Nanobody designs against an actinomycete ester cyclase

A phenylalanine in a loop of this actinomycete ester cyclase is the landmark of the binding site, touched by all three CDRs of the starting nanobody. Every complex described here is a model, and every binding outcome is a prediction drawn from those models.

Target: MPQESELKTRVRQVWHAVWDDGDVDALDSLLADDFERTAHGSTHPLSAAEFKDAVRTTREAFPDLTTTVEDLIEQDGHLAIYWSSTGTHRNEFFGVPATNRQVNTYGSNFCTFTDGRLSKERVTWDPRQLLTALGITSLGDD

Starting nanobody: DVQLQASGGGSVQAGGSLRLSCVASQNVSDFYFMGWYRQVPGSQRERVALIIFGLISYAGSVEGRFTISRDNAKNSIYLQMNNLKPEDSAVYYCRAYRARSYWGQGTQVTVSS

Predicted starting complex, target first:
Amino acid sequence: MPQESELKTRVRQVWHAVWDDGDVDALDSLLADDFERTAHGSTHPLSAAEFKDAVRTTREAFPDLTTTVEDLIEQDGHLAIYWSSTGTHRNEFFGVPATNRQVNTYGSNFCTFTDGRLSKERVTWDPRQLLTALGITSLGDD
Amino acid sequence: DVQLQASGGGSVQAGGSLRLSCVASQNVSDFYFMGWYRQVPGSQRERVALIIFGLISYAGSVEGRFTISRDNAKNSIYLQMNNLKPEDSAVYYCRAYRARSYWGQGTQVTVSS
Repeated sequence: MPQESELKTRVRQVWHAVWDDGDVDALDSLLADDFERTAHGSTHPLSAAEFKDAVRTTREAFPDLTTTVEDLIEQDGHLAIYWSSTGTHRNEFFGVPATNRQVNTYGSNFCTFTDGRLSKERVTWDPRQLLTALGITSLGDD
Repeated sequence: DVQLQASGGGSVQAGGSLRLSCVASQNVSDFYFMGWYRQVPGSQRERVALIIFGLISYAGSVEGRFTISRDNAKNSIYLQMNNLKPEDSAVYYCRAYRARSYWGQGTQVTVSS
């Protein structure tokens, strides 16, 4: 099966084009028609169009955003991506006004491929630096 | 498409109270954050109160006087504004964020001295 190595290579290429270069339309070659992206157990998944908007918003907030795919693990139509990112917080992001500080974060994406296309992606990332900028120092219910 | 309907503004004397409401066309738990912003003519829109990942943050100028809350059953967030001051006079907007921002139409709050 040529496709686990080919799949990792393609994911790395599309990831770089999208996150580092801002070519959000590179996702069109990777995503299934019914693609869904979720984070933190959200009950409303993002569509491909919403995911493109999220990338644009992120890159606007961090114009010097740089990402690294730290590791890729593939098995049985699933792909786990461990990634890191760094950028300078120059514009509002997630309601947090610009801090002009470097933000470093890590995350994991659990991906399901159907017929060679990415159909589902579950994302977990670390929001601690952003929450601290809002003065949030403890977790709790609202 | 996401629609937000803000209401509850009005005129009140200094020291008075108002409660703003914002009803969303989708479950309020579906957004990464929701909150209230305000704007006076000639100024930029400023954050008043925010619920983000279920956590709450207030602007320093309103902390202790304003309370944001969420009612998932009614798809609504609220802003209880107590001990109102003339400097709180502004158009108040609710905001929801999922990939991009959605804004409600403003509701005017006017506080007389």

Numbering is sequential along each chain, with no antibody scheme applied. The loop phenylalanine is the target's Phe94. All mutations are in the nanobody, and each design is made from and compared with the running best, initially the starting sequence.

Design 1. Y97W is predicted to weaken binding sharply. The nanobody's Tyr97, in CDR3, rests against target Thr57 and Phe94, but the tryptophan variant has no reliable pose. The larger ring may fit poorly in these surroundings.

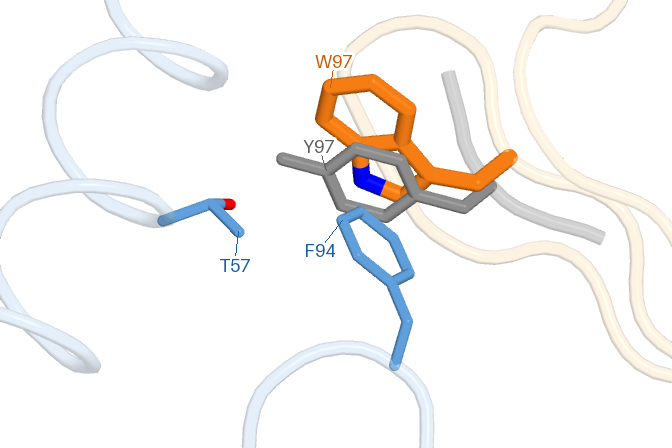
Y97W beside target Thr57 and Phe94, with the old side chain gray, the new one orange and target residues blue. Here and below, any dashes link polar atoms that lie close in one sampled model; the text goes by what most predictions agree on, which may be fewer bonds.

Design 2. Y97V is strongly disfavored by the calculation. Again no dependable complex forms. A short, branched valine probably cannot replace the broad face that tyrosine offers to target Thr57 and Phe94.

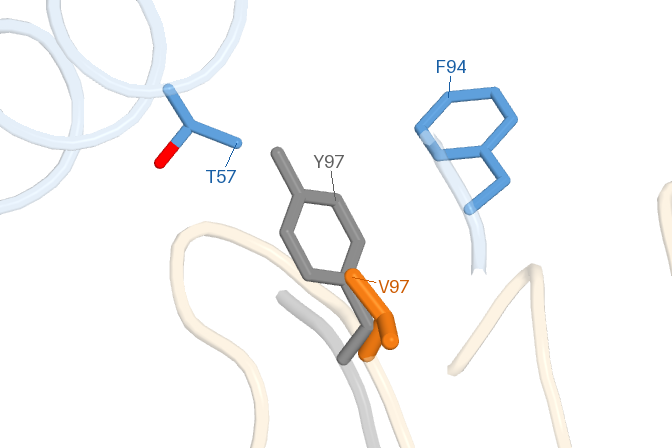
Y97V with target Thr57 and Phe94.

Design 3. I56L, in CDR2, is predicted to strengthen binding. Isoleucine only grazes target Ile136, whereas leucine lies along target Ser138, Leu139 and Gly140 and forms a backbone-to-backbone hydrogen bond with Ser138. Moving the side-chain branch outward may let the two chains approach more closely. Contacts elsewhere are both gained and lost, and this design becomes the running best.

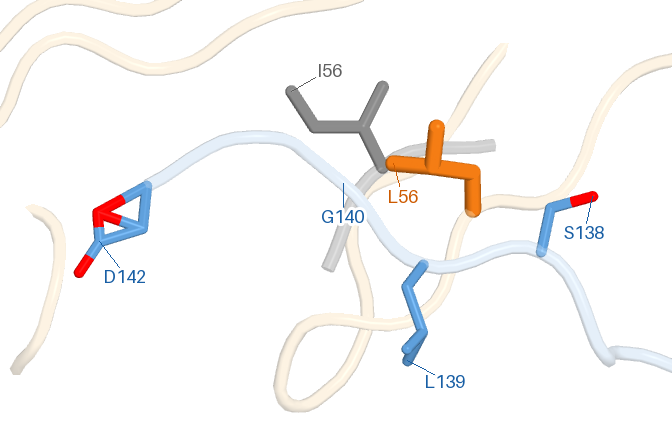
I56L with target Ser138, Leu139, Gly140 and Asp142.

Design 4. For F33H, in CDR1, the predicted effect is strongly negative. The nanobody's Phe33 covers target Phe94 and Gly95, while the histidine variant cannot be placed with confidence. A polar ring may be poorly suited to this nonpolar spot.

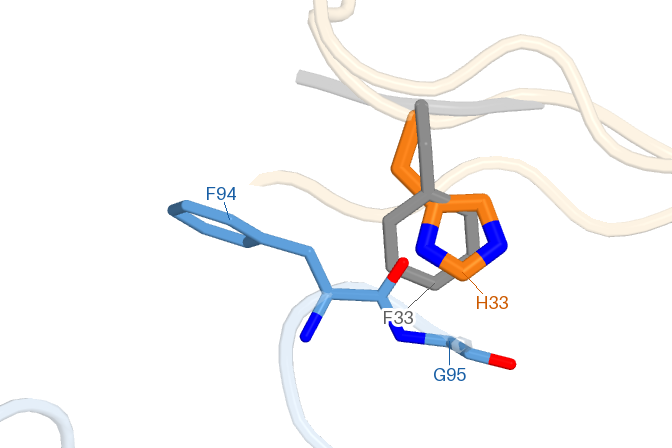
F33H, laid onto the earlier design's pose, with target Phe94 and Gly95.

Design 5. F53R with S57Y is expected to hurt badly. In CDR2, Phe53 touches target Phe94, Pro127 and Arg128, and Ser57 touches target Ile136; the variant's pose is uncertain. Putting a positive charge in a largely hydrophobic patch, near a target arginine, is a plausible cause, but the tyrosine could also contribute.

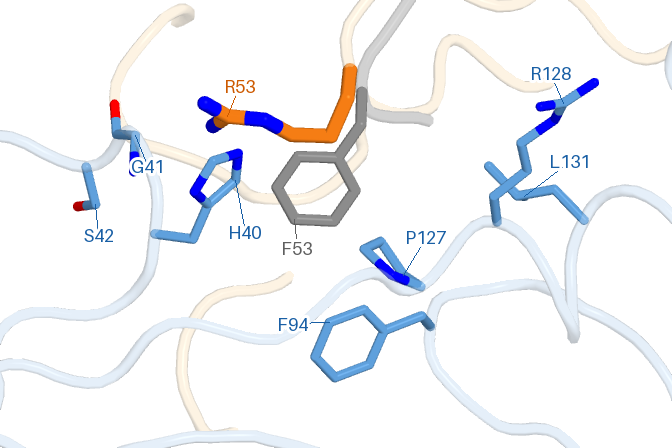
F53R with nearby target residues, including Phe94, Pro127, Arg128 and Leu131.

Design 6. With A99E, in CDR3, predicted binding is stronger. Alanine touches only target Glu50, while glutamate also reaches target His44, and the nanobody's Phe53 gains contact with target Leu131. The added reach may outweigh the repulsion expected beside Glu50. A99E joins I56L in the running best.

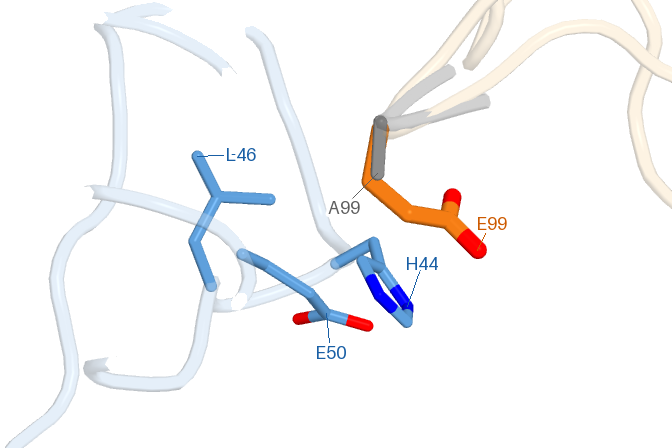
A99E with target His44, Leu46 and Glu50.

Design 7. D30G with L56F is predicted to weaken binding. In CDR1, glycine gives up the hydrogen bond from Asp30 to target Thr43. In CDR2, phenylalanine keeps the backbone bond to target Ser138 but loses contact with Leu139. Either loss could account for the result.

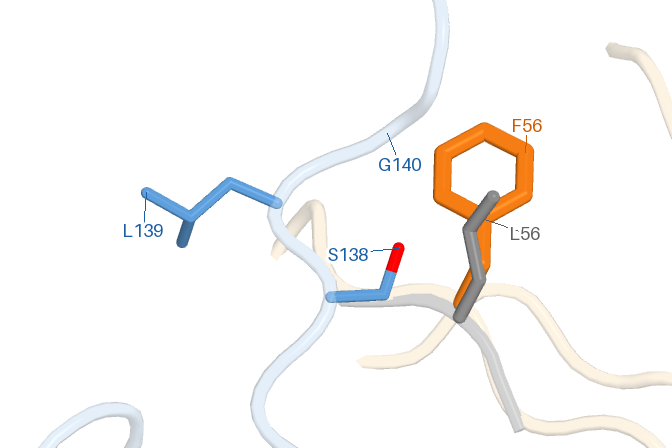
L56F with target Ser138, Leu139 and Gly140.

Design 8. The calculation strongly disfavors L55I. This CDR2 leucine touches target Arg128, Leu131, Ile136 and Leu139, of which isoleucine retains only Leu139. The nanobody's Phe53 also loses its backbone hydrogen bond to target Arg128. Despite some gains in the other loops, the altered branching seems to unseat CDR2 in this background.

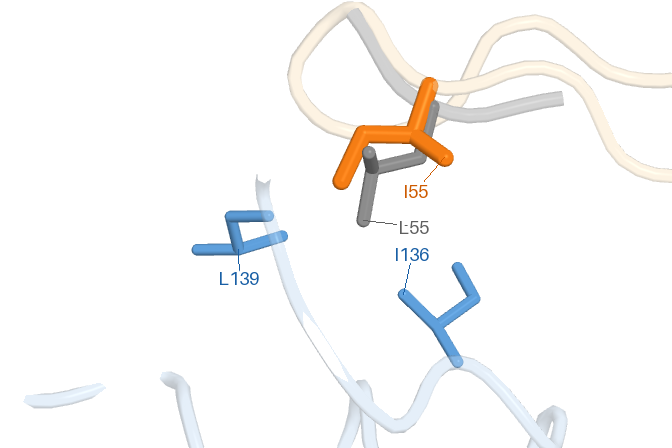
L55I with target Ile136 and Leu139, the old binder laid onto the new pose.

Design 9. Y32N is expected to hurt considerably. The nanobody's Tyr32, in CDR1, leans on target Phe94, and with asparagine no trustworthy pose emerges. At this stage the interface may depend on that aromatic contact.

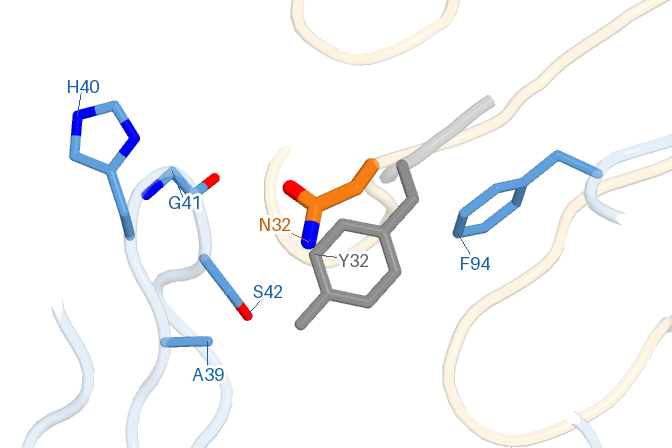
Y32N with target Ala39, His40, Gly41, Ser42 and Phe94.

Design 10. F33A is favored by the calculation. Alanine keeps the contact with target Phe94 and gives up Gly95. Elsewhere in CDR1, Asn27 and Asp30 gain hydrogen bonds to target Thr43, and Asp30 meets His44, although CDR2 loses some contacts. A small nonpolar residue may let the loop settle without the polarity that histidine brought. F33A is carried forward.

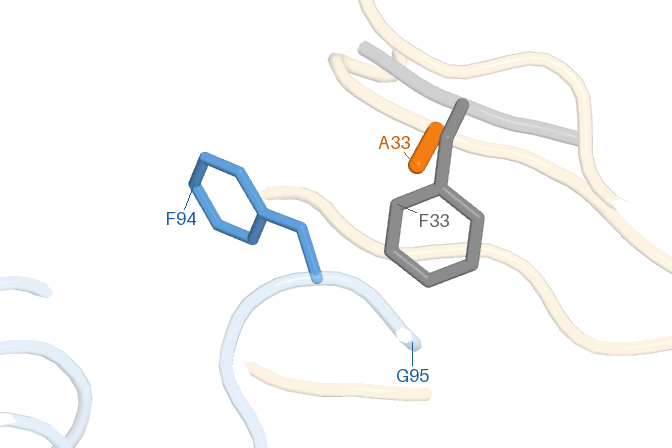
F33A with target Phe94 and Gly95.

Design 11. For R98L with E99A, the predicted effect is negative. In CDR3, leucine touches target His44 and Leu46 but cannot supply Arg98's hydrogen bond to His44 or its salt bridge to Glu50. Alanine removes the like-charge pairing at position 99 but loses target Leu46. CDR1 also sheds bonds to target Thr43, and the two mutations' shares cannot be separated.

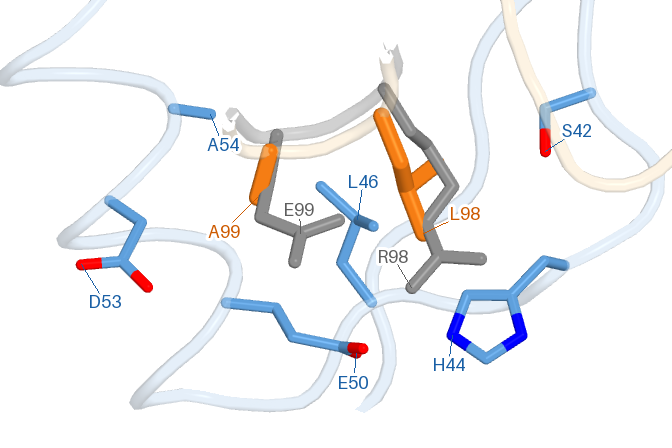
R98L and E99A with target Ser42, His44, Leu46, Glu50, Asp53 and Ala54.

Design 12. With E99S, predicted binding is much weaker. The nanobody's Glu99 now spans target Leu46, Glu50, Asp53 and Ala54, and its backbone bonds to Thr57. Serine keeps only Leu46 and Glu50, and CDR1 again loses bonds to target Thr43. Length appears to matter more here than relief of charge repulsion.

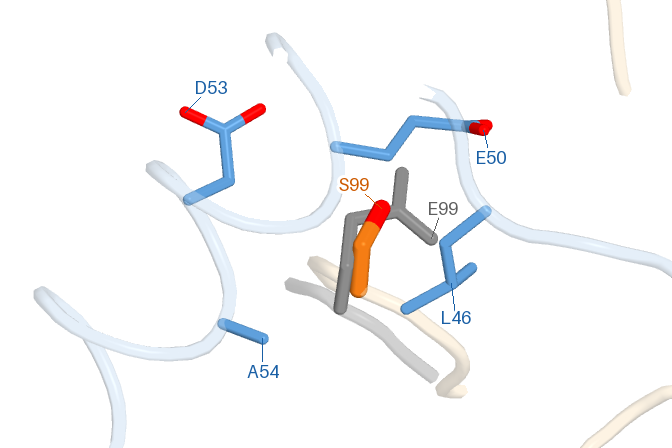
E99S with target Leu46, Glu50, Asp53 and Ala54.

Design 13. L55I with Y97W is expected to help. Isoleucine keeps target Ile136 and trades Leu131, Ser138 and Leu139 for Thr137. Tryptophan retains tyrosine's contacts with target Phe94 and Gly95 and adds Thr57 and Glu92, while the nanobody's Glu99 gains a backbone bond to target Ala54. Each mutation was strongly disfavored alone, before F33A was present. That mutation may have made room for tryptophan, or the pair may compensate for each other. Both enter the running best.

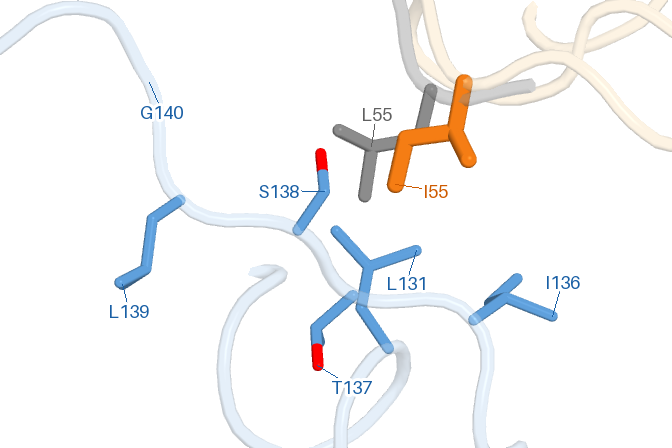
L55I with target Leu131 and Ile136 through Gly140.

Design 14. E99A, this time alone, is predicted to weaken binding greatly. Alanine keeps the backbone bond to target Thr57 but loses the one to Ala54, along with contacts to Leu46 and Asp53. The nanobody's Asn27 and Asp30 lose bonds to target Thr43 and Ser42, respectively. As with serine, shortening this side chain seems to disturb CDR1 too.

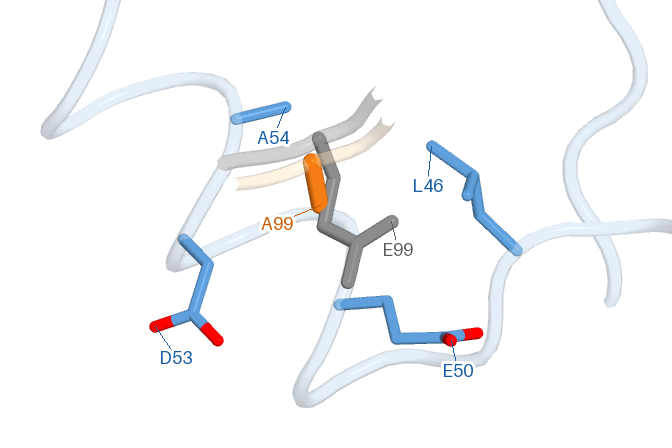
E99A with target Leu46, Glu50, Asp53 and Ala54.

Design 15. For Y32N with S57Q, the predicted effect is positive. Asparagine touches target Phe94 as tyrosine did, and glutamine brushes target Ile136 where serine had no stable contact. These small changes do not explain the gain. Since Y32N was strongly disfavored earlier, its effect seems to depend on S57Q or the intervening mutations. Both are kept.

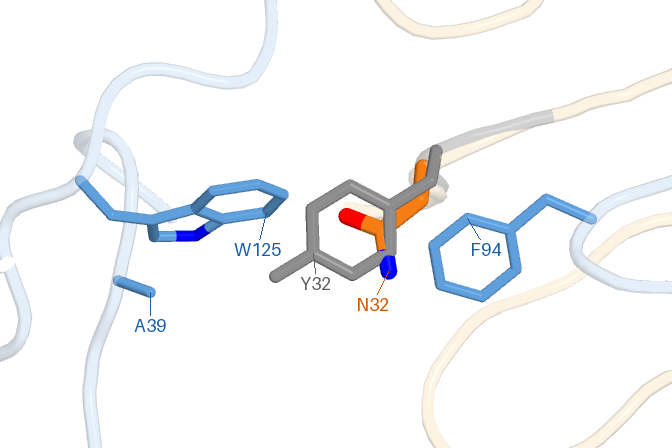
Y32N with target Ala39, Phe94 and Trp125.

Design 16. N32D with F53E is strongly disfavored. Aspartate still touches target Phe94, but glutamate loses Phe53's contacts with target Phe94 and Trp125, retaining Pro127 and Leu131. Lost aromatic packing and two new charges near hydrophobic surface are likely costs, though neither mutation is isolated.

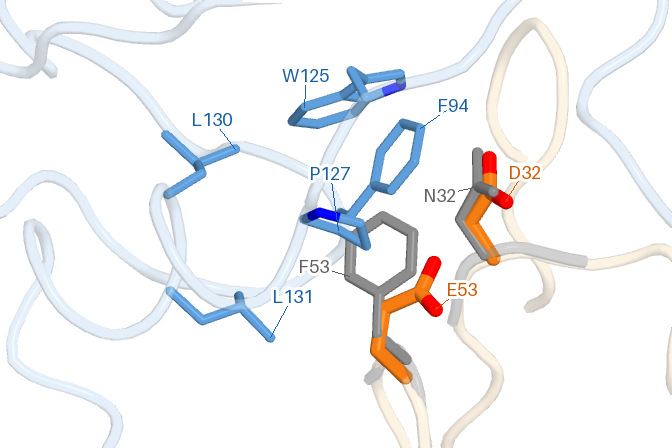
N32D and F53E with target Phe94, Trp125, Pro127, Leu130 and Leu131.

Design 15 is the best overall, with a confidently modeled interface and predicted binding much stronger than at the start. It carries Y32N, F33A, L55I, I56L, S57Q, Y97W and A99E.

Final nanobody: DVQLQASGGGSVQAGGSLRLSCVASQNVSDFNAMGWYRQVPGSQRERVALIIFGILQYAGSVEGRFTISRDNAKNSIYLQMNNLKPEDSAVYYCRAWRERSYWGQGTQVTVSS

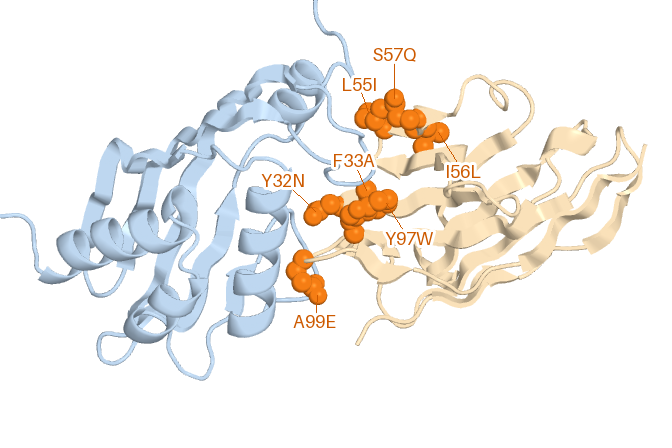
The final complex, with the target pale blue, the binder pale orange and side chains that differ from the start as orange spheres.

The predictions favor a binder that surrounds target Phe94, here with Asn32, Ala33, Ile52, Phe53 and Trp97. They favor aromatic side chains at binder positions 53 and 97, the former also covering target Trp125, Pro127 and Leu131, with a small nonpolar residue at 33 and leucine at 56. Polar contacts complete the modeled interface: binder Asn27 and Asp30 bond to the target's Ser42–His44 loop, and binder Arg95 and Arg98 pair with target Glu92 and Glu50. At binder position 99, the long glutamate is preferred despite its acidic neighbors.

The calculations argue against alanine or serine at 99, histidine at 33 and valine at 97. Charge at 53 and removal of Asp30 or Arg98 also look unfavorable, though these appear only in paired mutations. Asn32, Ile55 and Trp97 are favored only in combination and in later backgrounds, so they should not be expected to help on their own.